Designing a minibinder for a Pseudomonas DUF7693 protein

Let's begin with a glutamate. It sits on a strand of our target, a DUF7693 domain-containing protein from Pseudomonas, and both contact helices of our 94-residue minibinder converge on it.

Here is the target: MTNDRFLTAREVYQLLKDIALGVQLLRKAGQRGWSGEGSGAVALDVEGWRLVLYNELGHLDHCSECTSPEGRRGDHERWARFGTDPTQLLSQWERGQLERLLQAL

And here is the starting binder: SLRKMRAQVRVIQRLAREIDEVRSAGDGGSVAARNVVRFLQIRMGRRVDVLAEAGAREHPDAARRVRELREEFERDPGLYRSVAERAEEVVAAA

Predicted structure:
Amino acid sequence: MTNDRFLTAREVYQLLKDIALGVQLLRKAGQRGWSGEGSGAVALDVEGWRLVLYNELGHLDHCSECTSPEGRRGDHERWARFGTDPTQLLSQWERGQLERLLQAL
Amino acid sequence: SLRKMRAQVRVIQRLAREIDEVRSAGDGGSVAARNVVRFLQIRMGRRVDVLAEAGAREHPDAARRVRELREEFERDPGLYRSVAERAEEVVAAA
Repeated sequence: MTNDRFLTAREVYQLLKDIALGVQLLRKAGQRGWSGEGSGAVALDVEGWRLVLYNELGHLDHCSECTSPEGRRGDHERWARFGTDPTQLLSQWERGQLERLLQAL
Repeated sequence: SLRKMRAQVRVIQRLAREIDEVRSAGDGGSVAARNVVRFLQIRMGRRVDVLAEAGAREHPDAARRVRELREEFERDPGLYRSVAERAEEVVAAA
């Protein structure tokens, strides 16, 4: 039952990788942008996915939460308790590319 | 750049306090708590790298000392408290 509704960290990592590779397009969904001088959660849309990434002074700190187009959900607290994190799996290049894309929004 | 370095030190110090809080909680010895601590330590390591980068141009000696702290931390993540204290000291002396 919980597996049907739970979105794993590895599934979110795959989304992040697709964004970094340009396979999926990132759009700002809320008021806050990605600033090198600011900190906070930044809401994003990715072709039906809802994605919230935490900006810490211009750097991708973690993924706060994510909802798939089908309504499956995961969040940082839950992923961390399983010993997982979507952004931990990113290569240095993928992380840098995401930060560049986020800054450009 | 000293302002940016100080901002990173504050993030590093906050992460170290978060580790202390998780470890001191009633379930602080649980597998889940150890996983949370490990992720906080990984995040802290990335922030120490950012601190070194922030100082690299204008404060190269401070950046070098921060990179040495990063290497120590990588070898022993249990040093998170000491690393946070020493990072602050390096930046304060810059």

That glutamate is the target's Glu56. With Leu57, His59 and Asp61 it forms one patch of the site, while a helix and loop running from Ala80 to Gln88 form another. We compare each mutant with the incumbent, the best design so far. Every structure and effect you will meet is a model's prediction, untested at the bench.

We start on the binder's first helix with Q8A/R14F. Gln8 only grazes the target's Leu57, while Arg14 forms a salt bridge with Glu56. The pair is predicted to diminish binding greatly. The model cannot place this mutant reliably. Losing the charge pair is a plausible cause, but we cannot separate the two mutations.

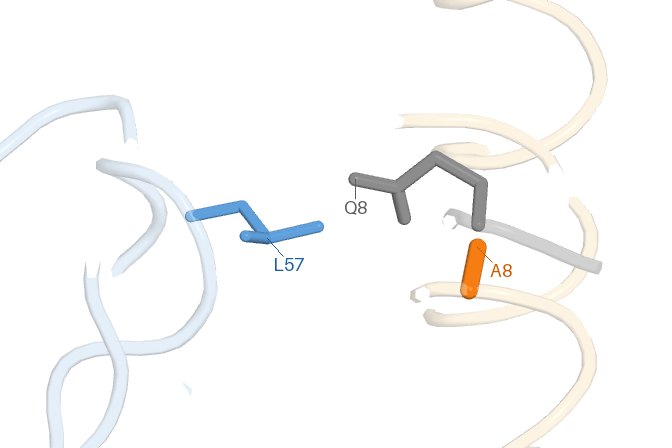
Q8A beside the target's Leu57, with the old side chain gray, the new one orange and the target blue. Here and below, any dashes link polar atoms that lie close in one sampled model; some don't hold up in repeat predictions, and the text doesn't count them.

On the second helix, consider N35W/V36F. Asn35 hydrogen-bonds to the backbone of the target's Arg81 and rests against Gly83, and Val36 lies on Ala80. Predicted affinity is much lower. The new rings still reach Gly83 and Ala80, but the hydrogen bond disappears, as do the contact of the binder's Ala32 with Arg81 and the salt bridge from its Arg47 to Asp61. Perhaps so much bulk unseats the helix.

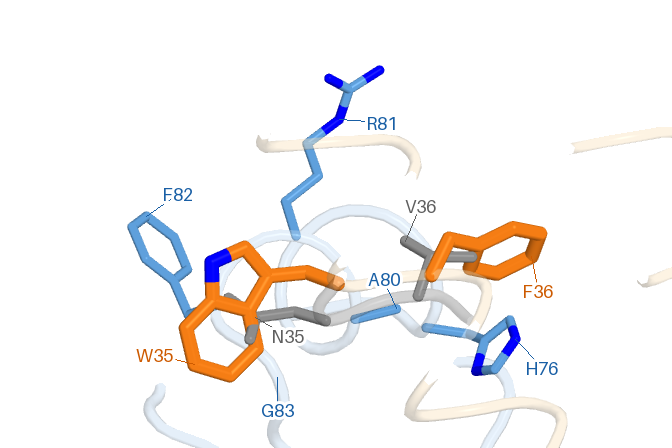
N35W/V36F with the target's His76 and Ala80 through Gly83.

V11I/N35S enlarges Val11, which leans on the target's Glu56 from the first helix, and shortens that same Asn35. This mutant is expected to be a far weaker binder. With no trustworthy model of the complex, we cannot say which mutation is responsible.

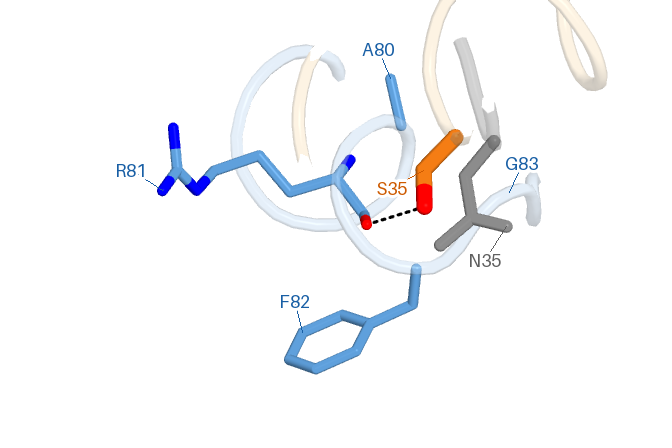
N35S near the target's Ala80, Arg81, Phe82 and Gly83.

Now take F39Y/R43T, on the second helix. Phe39 spreads over the target's Ala80, Gly83, Thr84, Asp85 and Gln88, and Arg43 pairs with Asp61. By the model, the mutant is far less likely to bind, and it settles into no dependable position. An awkwardly buried hydroxyl, a missing positive charge or both could be at fault.

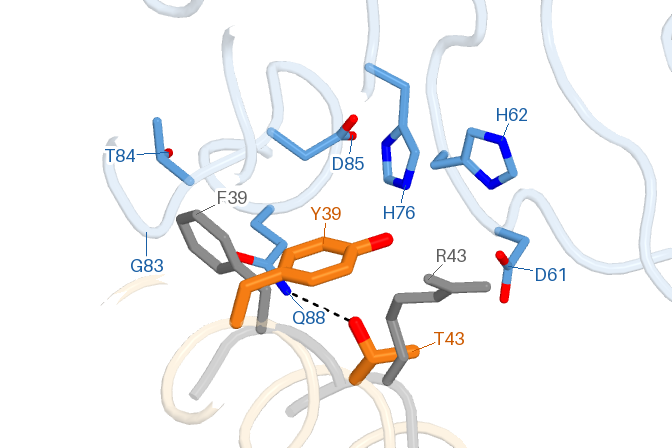
F39Y/R43T among target residues including Asp61, His76, Thr84 and Asp85.

R14N by itself replaces the arginine that forms a salt bridge with the target's Glu56. The mutation is predicted to be harmful. Asn14 finds no lasting partner, and on the binder's other helix Val36 leaves Ala80 and Arg47 leaves His59. The long, charged side chain probably helps hold the whole binder in place.

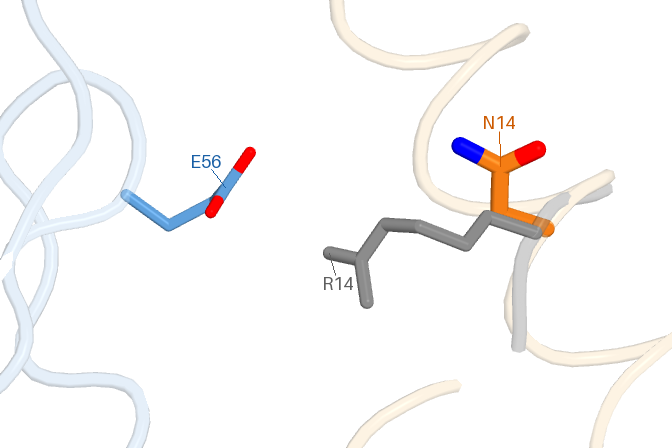
R14N and the target's Glu56.

What about F39L, which removes the ring lying across the target's Ala80 to Gln88 patch? It is predicted to boost binding greatly, and this mutant becomes the incumbent. Leu39 keeps Ala80, Gly83, Thr84 and Asp85 and gives up Gln88. The contacts alone don't explain the gain, though a smaller aliphatic side chain may sit more comfortably against the loop.

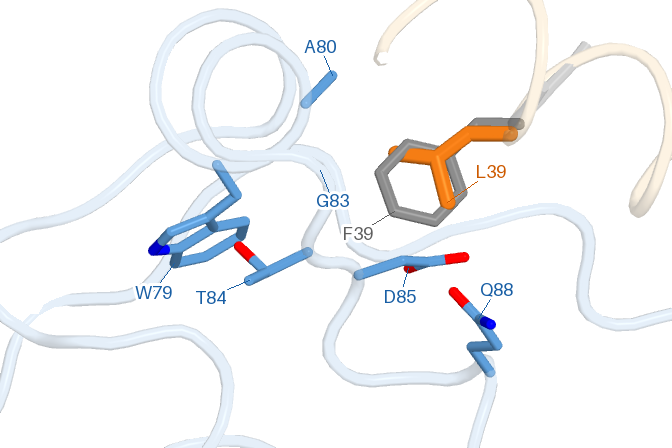
F39L with target residues including Ala80, Gly83, Thr84, Asp85 and Gln88.

K4Y/A32E alters both helices. Lys4, on the first, has no regular contact with the target, and Ala32, on the second, touches its Arg81. Predicted affinity is higher, so we carry both mutations forward. Tyr4 lies against Leu57 and hydrogen-bonds to its backbone and to His59, while the binder's Arg47 comes off His59. Glu32 stays against Arg81, opposite in charge but without a modelled salt bridge. It is tempting to credit the tyrosine, but either mutation could contribute.

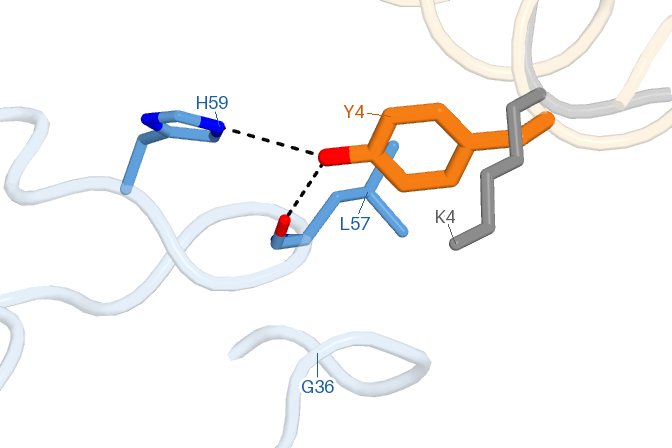
K4Y near the target's Gly36, Leu57 and His59.

Next is R47M, on the second helix. Arg47 lies along the target's Glu56, hydrogen-bonds to its backbone and forms a salt bridge with Asp61. The mutation is predicted to be harmless but no real help, and the incumbent stays. Met47 keeps only the packing against Glu56, and the binder's Tyr4 loses its bond to His59. Apparently a long side chain does much of the job here, perhaps because the binder still has Arg43 for Asp61.

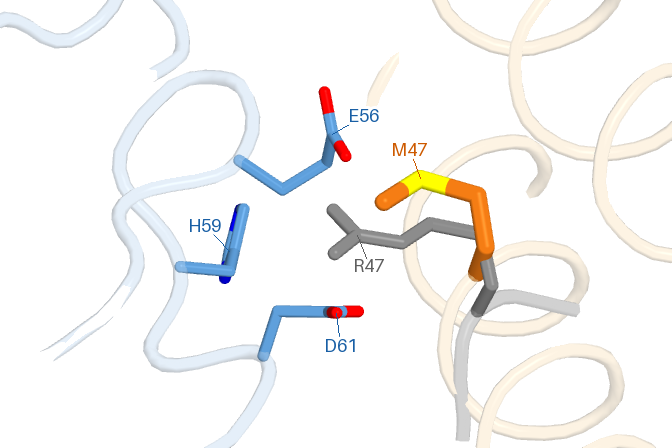
R47M with the target's Glu56, His59 and Asp61.

Next door we have R46F. In the incumbent, Arg46 hydrogen-bonds to the backbone of the target's Asp61 and presses against Arg95, positive charge beside positive charge. The mutant is expected to be a weaker binder. Phe46 touches His59 and Arg95, but the backbone bond goes, along with the binder's contacts from Tyr4 to His59 and from Leu39 to Asp85. Those losses seem to outweigh any relief from repulsion.

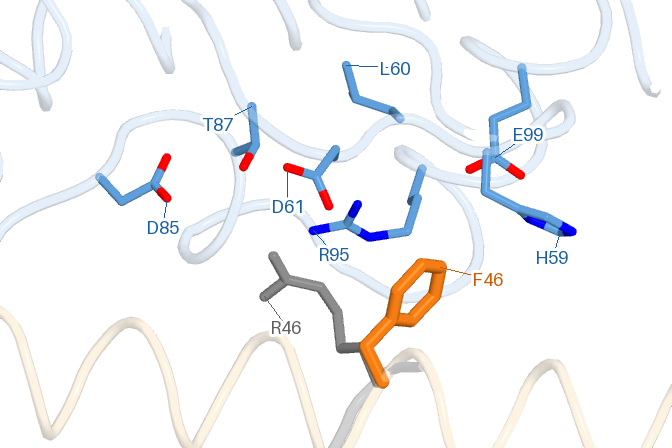
R46F among target residues including His59, Asp61, Asp85 and Arg95.

Now we see N35S alone, shortening the side chain that bonds to the backbone of the target's Arg81 and meets Gly83. This is predicted to diminish binding. Ser35 merely brushes Ala80 and Gly83, and the binder's Arg46 loses its bond to Asp61. Serine can donate a hydrogen bond, but it is probably too short to make this one.

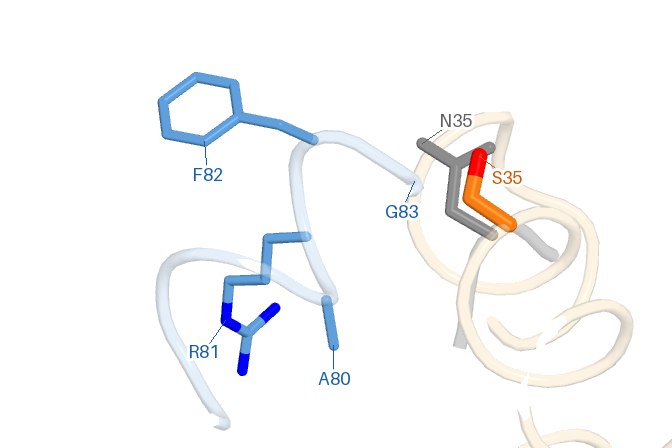
N35S beside the target's Ala80 through Gly83.

E32A/L39F restores two starting residues while keeping Tyr4. Glu32 currently touches the target's Arg81, and Leu39 covers Ala80 and Gly83 through Asp85. Predicted affinity is far lower. Ala32 still meets Arg81, but Phe39 now touches His76 and, of the leucine's partners, only Asp85. That fits the earlier preference for leucine, although losing the glutamate may also matter.

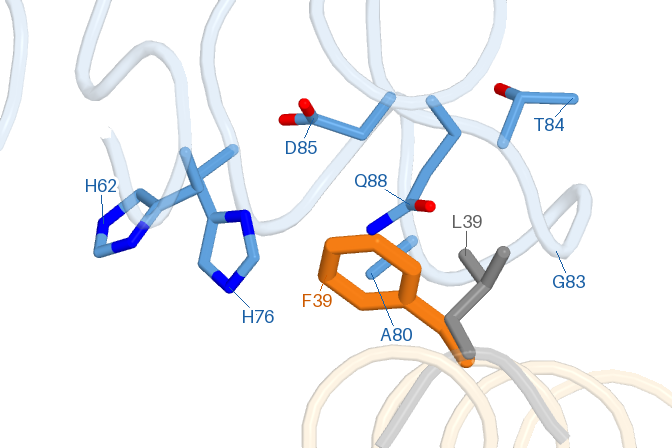
L39F with target residues including His76, Ala80, Thr84 and Asp85.

Back on the first helix, L15F changes a leucine with no consistent target contact. The mutant is more likely to bind, by the model, and takes over as the incumbent. Phe15 only skims the target's Asp61. Meanwhile the binder's Asn35 gains packing against Arg81, and its Leu39 loses Gly83. So little direct contact hardly explains the gain, which may come from a shift in how the helices sit.

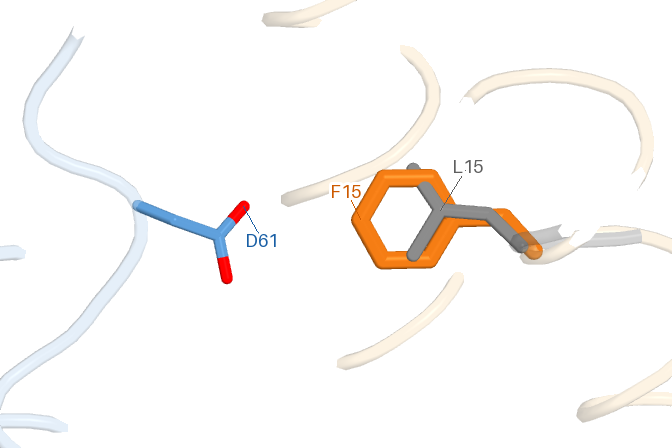
L15F and the target's Asp61.

V50T puts a hydroxyl on the second-helix side chain that rests on the target's His59. Predicted affinity is essentially unchanged, so we keep valine. Thr50 still meets His59. The binder's Tyr4 and Gln8 gain packing against Leu57, while its Arg47 lets go of Glu56. Threonine has nearly the shape of valine, and the other shifts may cancel out.

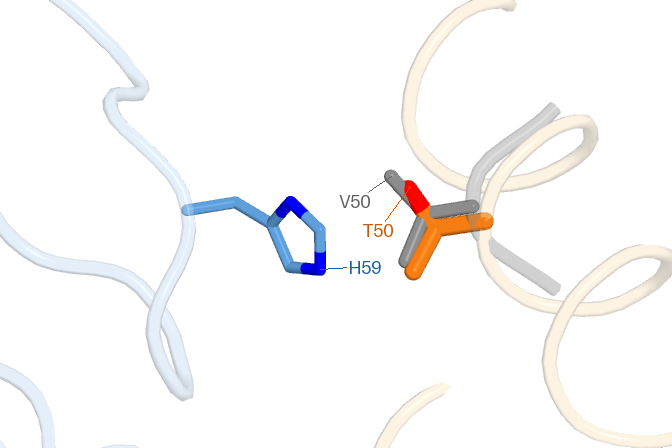
V50T and the target's His59.

Q8I makes a polar first-helix residue hydrophobic, at a spot where it just reaches the target's Leu57. The mutation is predicted to be very harmful. Ile8 holds no stable contact, and the binder docks differently. Losing so faint a contact doesn't account for that, but a beta-branched side chain might disturb the helix or favor another arrangement.

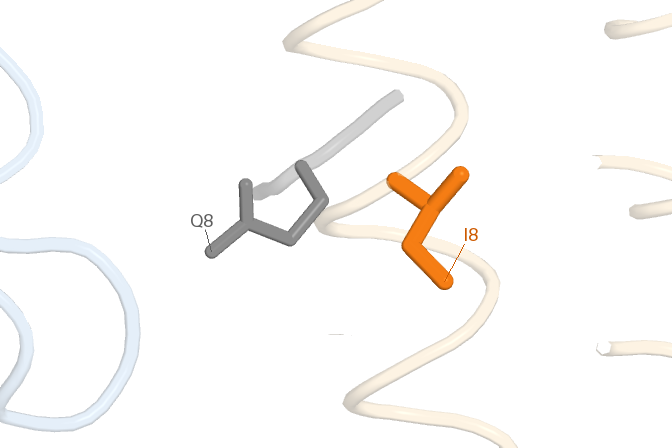
Q8I, with the old binder laid onto the new pose and no target residue near enough to draw.

With A7F/L39Y we add a ring to each helix. Ala7 lightly touches the target's Leu57, and Leu39 sits on Ala80, Thr84 and Asp85. We get a mutant expected to be a much weaker binder, with no convincing placement on the target. This agrees with rings fitting poorly at position 39, though Phe7 could share the blame.

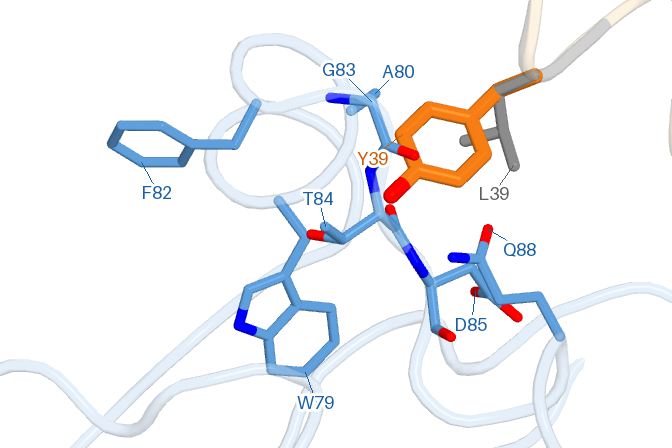
L39Y laid onto the earlier design's pose, near target residues including Ala80, Thr84 and Asp85.

A7I/V50K enlarges that alanine at the edge of the target's Leu57 and puts a charge in place of the valine on His59. Together they are predicted to diminish binding sharply. Ile7 does pack against Leu57, Lys50 keeps His59, and the binder's Leu39 and Arg43 pick up Gly83 and His62, respectively. But its Asn35 loses packing against Arg81 and Phe82, and its Arg47 loses the salt bridge to Asp61. One or both larger side chains may push the interface into a poorer fit.

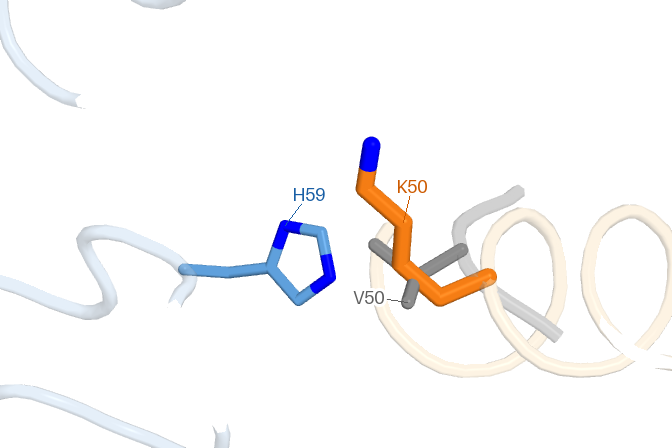
V50K and the target's His59.

So the best design carries K4Y/L15F/A32E/F39L. Its interface is modelled with confidence, and its predicted affinity is far higher than that of the starting binder.

Here is its sequence: SLRYMRAQVRVIQRFAREIDEVRSAGDGGSVEARNVVRLLQIRMGRRVDVLAEAGAREHPDAARRVRELREEFERDPGLYRSVAERAEEVVAAA

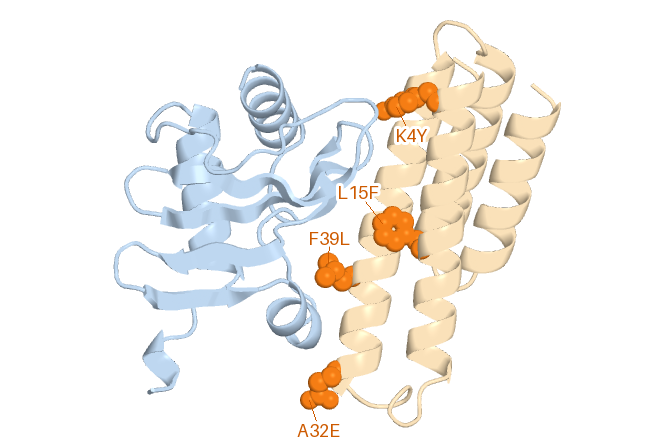
The whole final complex, with the target pale blue, the binder pale orange and side chains that differ from the start as orange spheres.

What, then, does this target want? At its acidic strand residues, the predictions favor long, positive side chains: the binder's Arg14 for Glu56, with Val11 packed alongside, and Arg43 for Asp61, although neither Val11 nor Arg43 is ever changed alone. At the target's helix and loop, they favor leucine at binder position 39, the largest predicted gain, and asparagine at 35 to reach the Arg81 backbone. They also prefer arginine to phenylalanine at 46, despite the target's nearby Arg95.

Around that core, the model favors the binder's Tyr4 and Glu32 as a pair, the first bonding to the target's Leu57 and His59 and the second lying against Arg81. It also favors Phe15, perhaps for indirect reasons. Binder position 47 tolerates methionine, and 50 takes valine or threonine.

The predictions argue against rings at binder position 39, shorter side chains at 14 or 35, isoleucine at 8, and added bulk at 35 and 36 together or at 7 and 50 together. On this surface, modelled binding seems to depend more on how well a side chain fits than on how much it touches.